Side-chain edits in a minibinder against an ArsR family regulator

The target is a DNA-binding transcriptional regulator of the ArsR family, from Pseudomonadota.

Target sequence: MSFDAQRSLTGRQVDEAAGMFSALADPQRLRLLILLAGREASVTELAEAQGEKLSTVSVRLKVLHAARLVGRRREGKSILYHLADDHVLALVASAVEHACENH

Starting binder sequence: SMKEKKLDELVEKFYEKKANIRDAIDNDAPDEEIVQAADEAFDVYDEIVDLAEEIGTEEAYRLESEAHRDLLALAESYEAQQ

Computed backbone of the complex, before any changes:
């Protein structure tokens, strides 16, 4: 879907979009999204990857979930986190690519 | 309406559960206790989201948005202490 700058948005839609950006505005939460862009992962795997306490990473994931940036599914006895959809993947990829450009 | 009354009850419950997270953090509770408190608050938040969608009014969405912002603020405060 192409972005349409002339699209009329409700106040709710603007608030939802702002909430997504607020949740992204933390480097450690962004790193979780980058990890999840590569593959699904459990809280334990993500905590190990970040070198952080399980509780800290769990809270980060809950914030991202509330902002609709991640989803989760049960696999056996584990809960695996993943990016919510391809729109979130594109958002994260664009931000990273832009930040990685040299001039 | 009955749904609007239920939403008010969920919002009250949410702020009680959020206070439990703050208490656990302030008392240096074990990680498992903090995670449990967070799970309880976010479970109630998910109920608020679903019910606000059913109601569909600006006030219902405002209550949901306020809860979301307050959870984010608490999470950021906790991360800063780590």
């Amino acid at each position: 879907m192409s972005f349409d700058a002339q699209r009329s948005l409700t106040g709710r839609q603007v608030d939802e979009a702002a909430g997504m950006f607020s949740a992204l505005a933390d480097p450690q939460r962004l790193r979780l999204l980058i990890l999840l862009a590569g593959r699904e992962a459990s809280v334990t795997e993500l905590a190990e990857a970040q070198g952080e306490k399980l509780s800290t990473v769990s809270v980060r994931l809950k914030v991202l979930h509330a902002a609709r940036l991640v989803g989760r599914r049960r696999e056996g006895k584990s809960i695996l986190y993943h990016l919510a959809d391809d729109h979130v993947l594109a958002l994260v990829a664009s931000a990273v690519e832009h930040a990685c450009e040299n001039h | 309406s009955m749904k609007e009354k239920k939403l008010d009850e969920l919002v009250e419950k949410f702020y009680e559960k959020k206070a439990n997270i703050r208490d656990a953090i302030d008392n240096d509770a074990p990680d498992e206790e903090i995670v449990q408190a967070a799970d309880e608050a976010f479970d109630v938040y998910d109920e608020i989201v679903d019910l606000a969608e059913e109601i569909g009014t600006e006030e219902a969405y405002r209550l949901e948005s306020e809860a979301h912002r307050d959870l984010l603020a608490l999470a950021e405060s906790y991360e800063a202490q780590q």

The structures and binding effects described here, however plausible, are computed predictions and have not been measured.

1. Here is what Tyr45Met does to the starting binder: it leaves predicted affinity about the same. Tyr45, in the binder's helix 2, rests against target Ala66, whereas methionine finds no lasting partner. That contact seems to contribute little. The starting design remains the current lead.

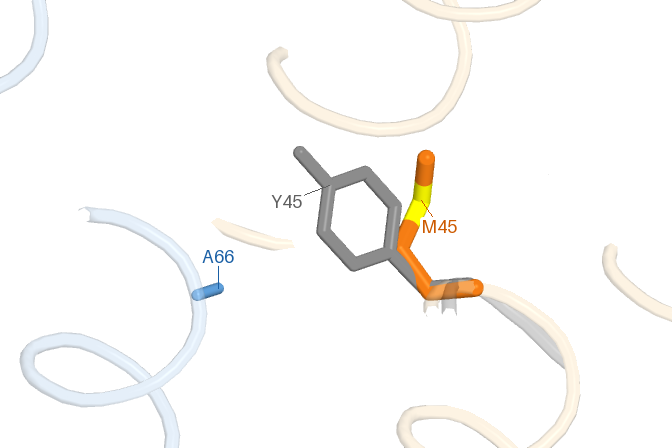
Tyr45Met beside target Ala66, with the old side chain in gray, the new one in orange and the target in blue. In every panel, a dashed line is a polar contact in that particular model; a bond that most other predictions lack is treated as absent in the text.

2. With the current lead as the baseline, Ala75Val keeps predicted affinity roughly level. Alanine in helix 3 only grazes target Val59 and Val63, and the larger valine settles against both. Meanwhile, binder Tyr78 loses its contact with Val59, so gain and loss may cancel. The edit is not kept.

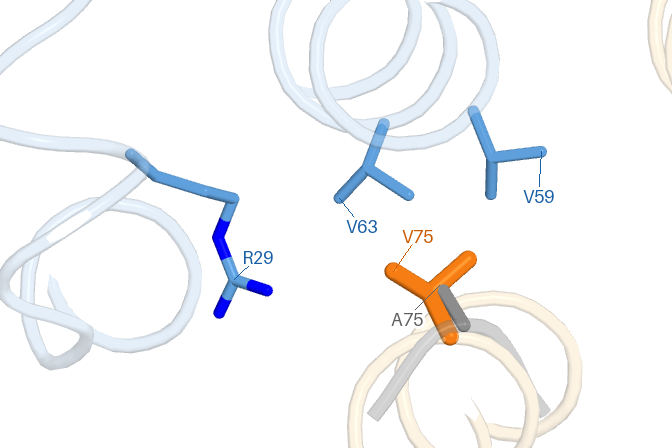
Ala75Val with target Arg29, Val59 and Val63.

3. Binding-wise, the Glu79Leu variant is predicted to be greatly improved. Glu79, in helix 3, forms salt bridges with target Arg29 and Arg60 but also lies near the like charge of target Asp26. Leucine gives up the bridges and nestles against target Thr56, Val59 and Arg60. Hydrophobic contact and relief from repulsion are probably worth more here than the ion pairs. This candidate becomes the current lead.

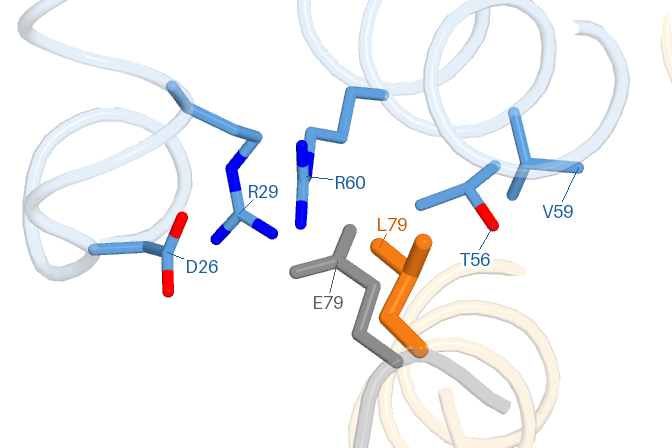
Glu79Leu with target Asp26, Arg29, Thr56, Val59 and Arg60.

4. Ala38Arg makes predicted binding much weaker. Ala38, in helix 2, sits against target Lys62. The arginine variant cannot be placed reliably on the target, so its contacts are unknown. A long, positive side chain would plausibly both crowd and repel the lysine. Alanine stays.

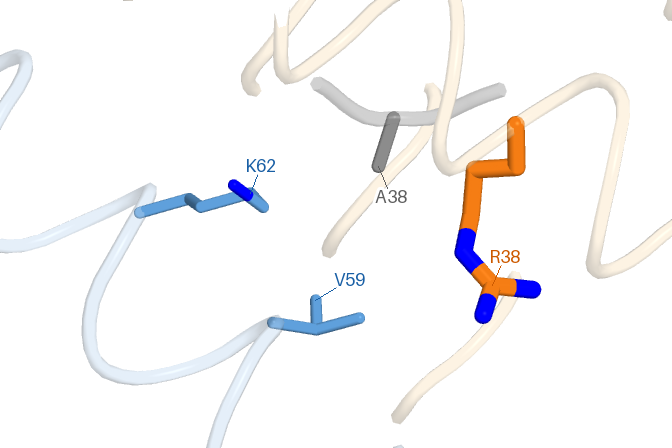
Ala38Arg with target Val59 and Lys62.

5. So, the Tyr61Phe variant versus the current lead: they are expected to bind about equally. Either ring at this helix 3 position lies against target Arg12, which suggests that the tyrosine hydroxyl adds little. The current lead keeps Tyr61.

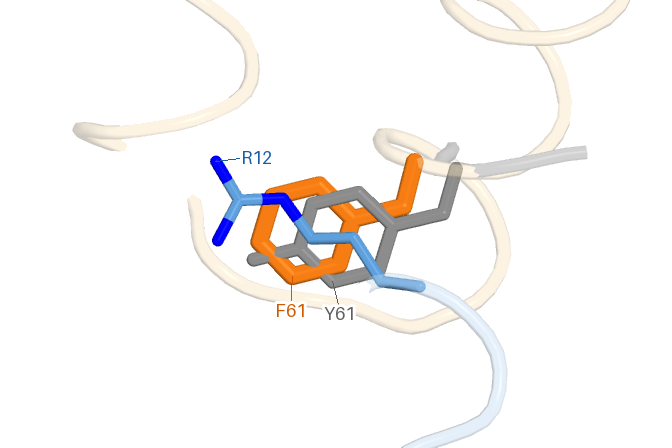
Tyr61Phe with target Arg12.

6. What Asp39Tyr does, basically, is reduce predicted binding sharply. Asp39, in helix 2, forms a salt bridge with target Lys62. Tyrosine still touches that lysine and adds a hydrogen bond to target Ser58, but it carries no charge. The ion pair appears to matter more than anything the ring supplies, and Asp39 is retained.

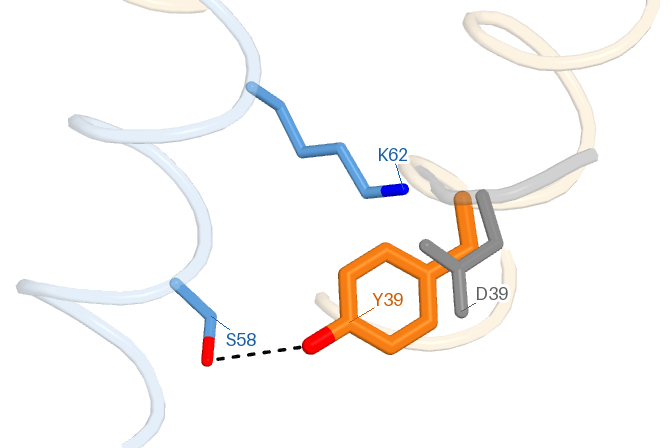
Asp39Tyr with target Ser58 and Lys62.

7. Here is what Glu76Leu/Leu79Pro does to the binder: it greatly lowers predicted affinity. In helix 3 of the current lead, Glu76 pairs with target Arg29, and Leu79 covers target Thr56, Val59 and Arg60. The variant yields no trustworthy bound structure. Leucine cannot form the salt bridge, and proline tends to disrupt a helix, so either edit or both could be responsible. Neither is kept.

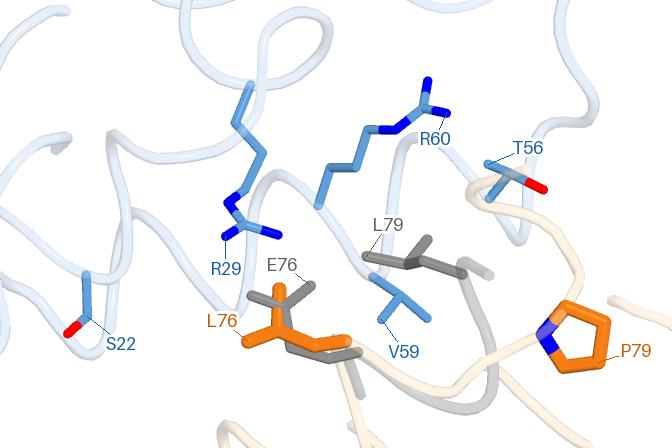
Glu76Leu/Leu79Pro laid onto the earlier design's pose, with target Ser22, Arg29, Thr56, Val59 and Arg60.

8. Taking the current lead as the baseline, Val49Tyr/Tyr78Met lowers computed affinity. In helix 2, Val49 only brushes target Arg68, while tyrosine leans on it and hydrogen-bonds to target Glu16. In helix 3, Tyr78 contacts target Ser55 and Val59 and hydrogen-bonds to the serine, while methionine scarcely reaches Val59. Elsewhere, binder Glu53 comes near the like charge of Glu16, and binder Gln82 loses its hydrogen bond to target Lys53. Losing the ring at position 78 may be costly, but the effects of the edits cannot be separated. Both are dropped.

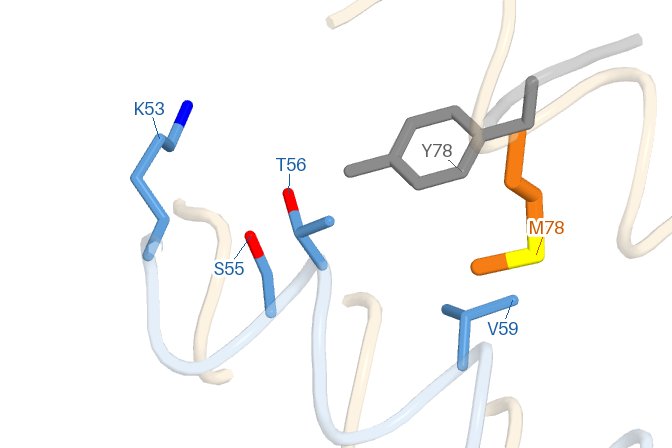
Tyr78Met with target Lys53, Ser55, Thr56 and Val59.

9. Asp31Tyr makes modelled binding far weaker. Asp31, in helix 2, forms a salt bridge with target Lys53 and a hydrogen bond with target Ser55. With tyrosine there, the binder's position on the target is uncertain. A bulky, neutral ring probably cannot reproduce the close polar contacts of a short carboxylate. Asp31 stays.

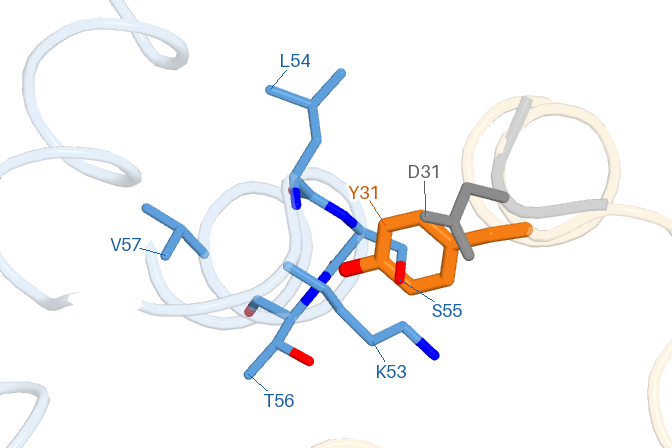
Asp31Tyr laid onto the earlier design's pose, with target Lys53, Leu54, Ser55, Thr56 and Val57.

10. So, the Tyr78Phe variant versus the current lead: the variant is predicted to bind more tightly. The helix 3 ring stays against target Ser55 and Val59 but no longer hydrogen-bonds to the serine. In helix 2, binder Asp31 trades its salt bridge with target Lys53 for hydrogen bonds to the backbone of target Leu54 and Ser55. Binder Val35 also gains contact with Leu54, while binder Phe42 leaves target Ala66. Leu54 and Ser55 begin a target helix, where free backbone NH groups suit a carboxylate, so the gain may come from a better-seated Asp31. This candidate becomes the current lead, carrying Leu79 and Phe78.

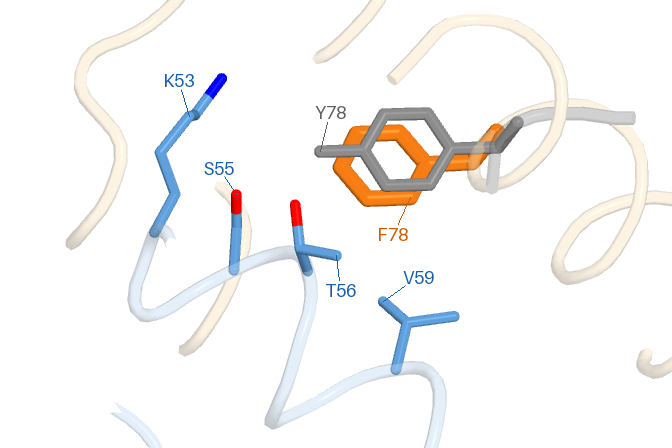
Tyr78Phe with target Lys53, Ser55, Thr56 and Val59.

11. What Val49Glu does, in essence, is reduce predicted binding. Valine in helix 2 hardly meets target Arg68, whereas glutamate lies against it and forms a salt bridge. However, binder Asp31 lets go of the backbone of target Leu54 and Ser55 and returns to target Lys53. The local contacts do not explain the decline, though the change at Asp31 might. Val49 is retained.

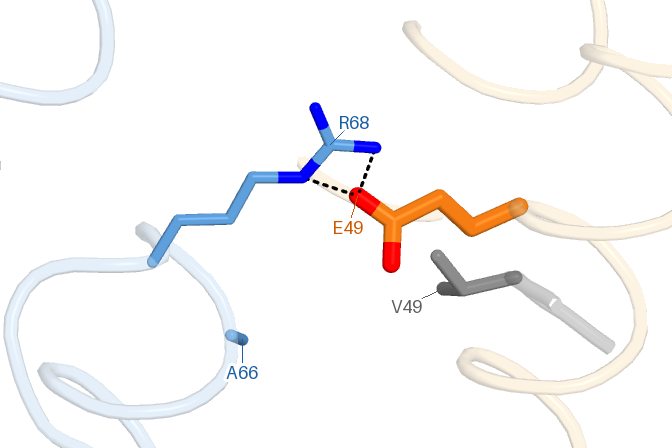
Val49Glu with target Ala66 and Arg68.

12. Here is the effect of Leu79Val on the binder: predicted affinity falls steeply. Valine in helix 3 keeps leucine's contacts with target Thr56 and Arg60 but misses target Val59. Binder Asp31 again exchanges its backbone hydrogen bonds for the bridge to target Lys53, and binder Val35 leaves target Leu54, although binder Phe42 picks up target Val63 and Ala66. Since glutamate also missed Val59, hydrophobic reach to that residue looks important, and valine's lower preference for helices may add to the cost. Leu79 stays.

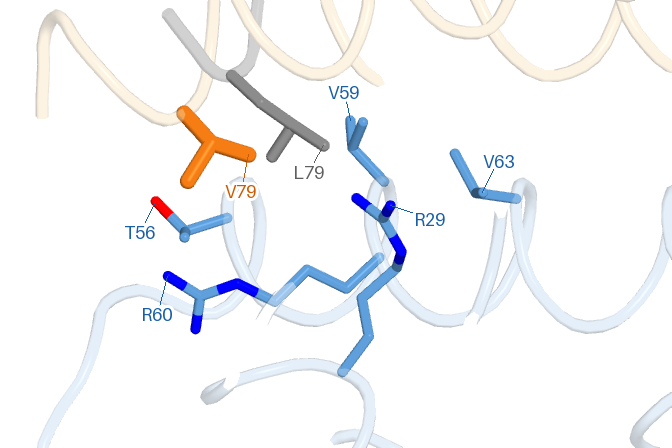
Leu79Val with target Arg29, Thr56, Val59, Arg60 and Val63.

13. With the current lead as the baseline, Asp46Asn lowers expected affinity. Asp46, in helix 2, hydrogen-bonds to target His65 and forms a salt bridge with target Arg72. Asparagine keeps only a faint contact with His65. Binder Asp31 and Val35 shift as in the previous candidate, and binder Phe42 regains target Ala66. Because asparagine is nearly the same size as aspartate, the missing charge is the likely cause. The edit is dropped.

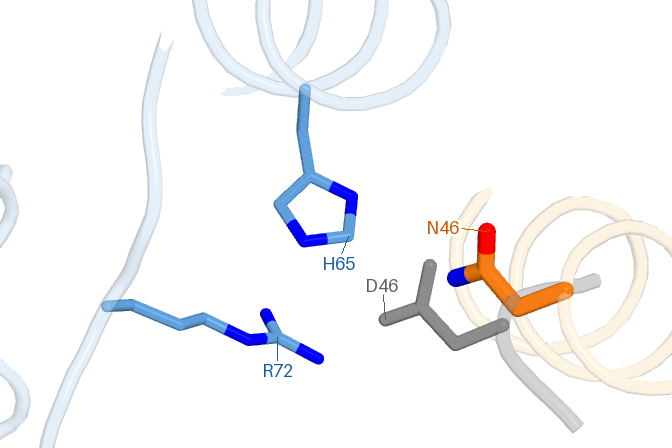
Asp46Asn with target His65 and Arg72.

14. Asp31Glu/Asp46Ser makes predicted binding much weaker. Both edits lie in helix 2. Glu31 preserves the hydrogen bonds to the backbone of target Leu54 and Ser55, but loses the bond to the serine's side chain and leans on target Lys53 instead of Leu54. Ser46 holds neither target His65 nor Arg72. Binder Val35 also leaves Leu54, and target Ala66 loses binder His68 while gaining binder Phe42. Asp46Asn suggests that removing this charge accounts for some of the loss, but the share due to Glu31 is unknown. Both aspartates stay.

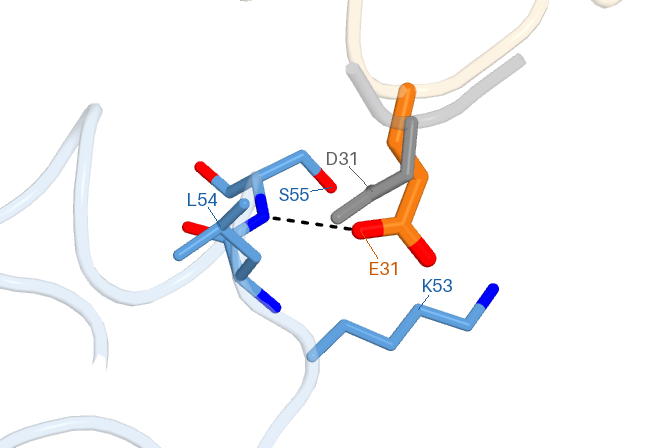
Asp31Glu with target Lys53, Leu54 and Ser55.

15. In terms of predicted binding, the Asp31Leu variant is severely impaired. Leucine still touches target Ser55, but its side chain cannot make aspartate's hydrogen bonds to that residue or to the backbone of target Leu54. The whole binder shifts. Its Phe42 meets target His65 and its Tyr45 and Glu64 engage target Arg68, while its Val35, Asp39 and Tyr45 lose their packing against target Leu54, Lys62 and Ala66, respectively. Asp31 appears to hold helix 2 in register, and it is retained.

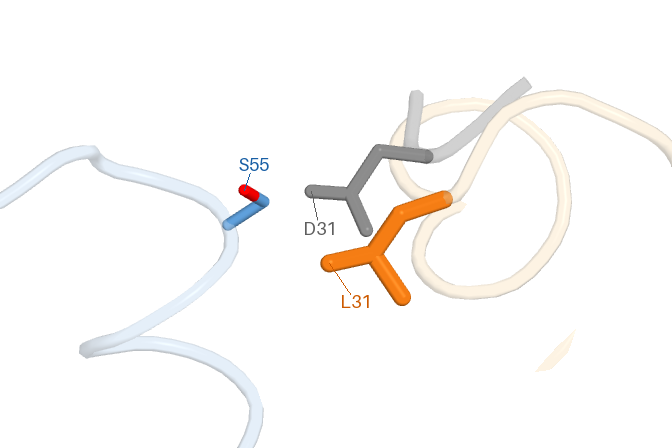
Asp31Leu with target Ser55, the old binder laid onto the new pose.

16. Gln82Glu makes computed binding weaker. Gln82, at the binder's C-terminal tip, hydrogen-bonds to target Lys53 and Thr56. Glutamate keeps the Thr56 contacts and forms a salt bridge with Lys53, while binder Asp39 loses its close packing with target Lys62. These contacts do not clearly explain the result, although an exposed ion pair often gains little over contact with water. Gln82 stays.

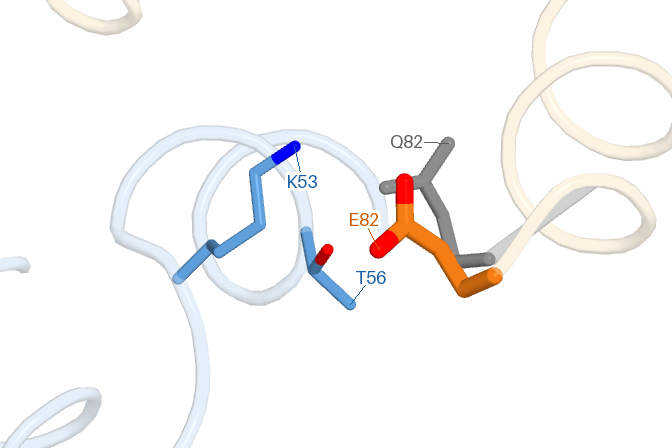
Gln82Glu with target Lys53 and Thr56.

17. So, the Ile21Phe/His68Lys variant versus the current lead: the variant is predicted to bind far more tightly. Ile21, in helix 1, has no persistent contact with the target, and phenylalanine only skims target Val59. His68, in helix 3, rests on target Ala66, which lysine hardly reaches and which binder Tyr45 also leaves. The contacts do not account for the gain. Better packing within the binder or a more suitable charge balance is possible, but neither edit can be credited alone. Both are carried forward.

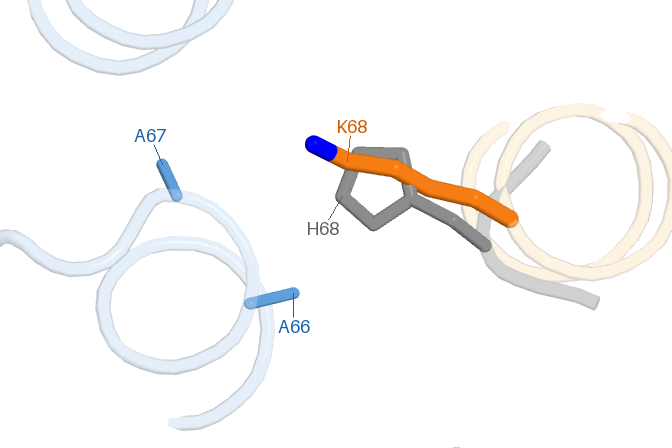
His68Lys with target Ala66 and Ala67.

The best design overall carries Ile21Phe/His68Lys/Tyr78Phe/Glu79Leu. It is predicted to bind far better than the starting binder, and its interface is modelled with confidence.

Final sequence: SMKEKKLDELVEKFYEKKANFRDAIDNDAPDEEIVQAADEAFDVYDEIVDLAEEIGTEEAYRLESEAKRDLLALAESFLAQQ

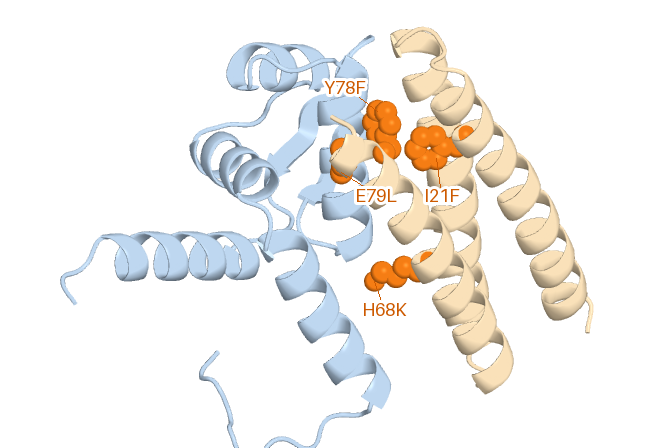
The whole final complex, with the target in pale blue, the binder in pale orange and the side chains that differ from the start as orange spheres.

Along the binder's helix 2, the predictions favor well-placed aspartates: Asp31 at the start of the target helix bearing Leu54 and Ser55, Asp39 opposite target Lys62, and Asp46 opposite target Arg72. They also favor a small alanine over arginine at binder position 38, next to Lys62.

Along helix 3, they favor hydrophobic side chains that reach target Val59, with phenylalanine at position 78 and leucine at 79, followed by a neutral glutamine at the tip. Binder Glu76 keeps its bridge to target Arg29 but is never tested alone, and binder Phe21 and Lys68 are supported only as a pair. Binder positions 45, 61 and 75 tolerate the substitutions tried.

The predictions argue against neutralizing those aspartates, putting tyrosine or leucine at binder position 31, shortening Leu79 and, probably, placing proline in helix 3. They also disfavor glutamate at binder positions 49 and 82, even though it forms a salt bridge at each. On this target, they reward keeping the polar anchors of helix 2 seated while helix 3 covers the patch around target Val59.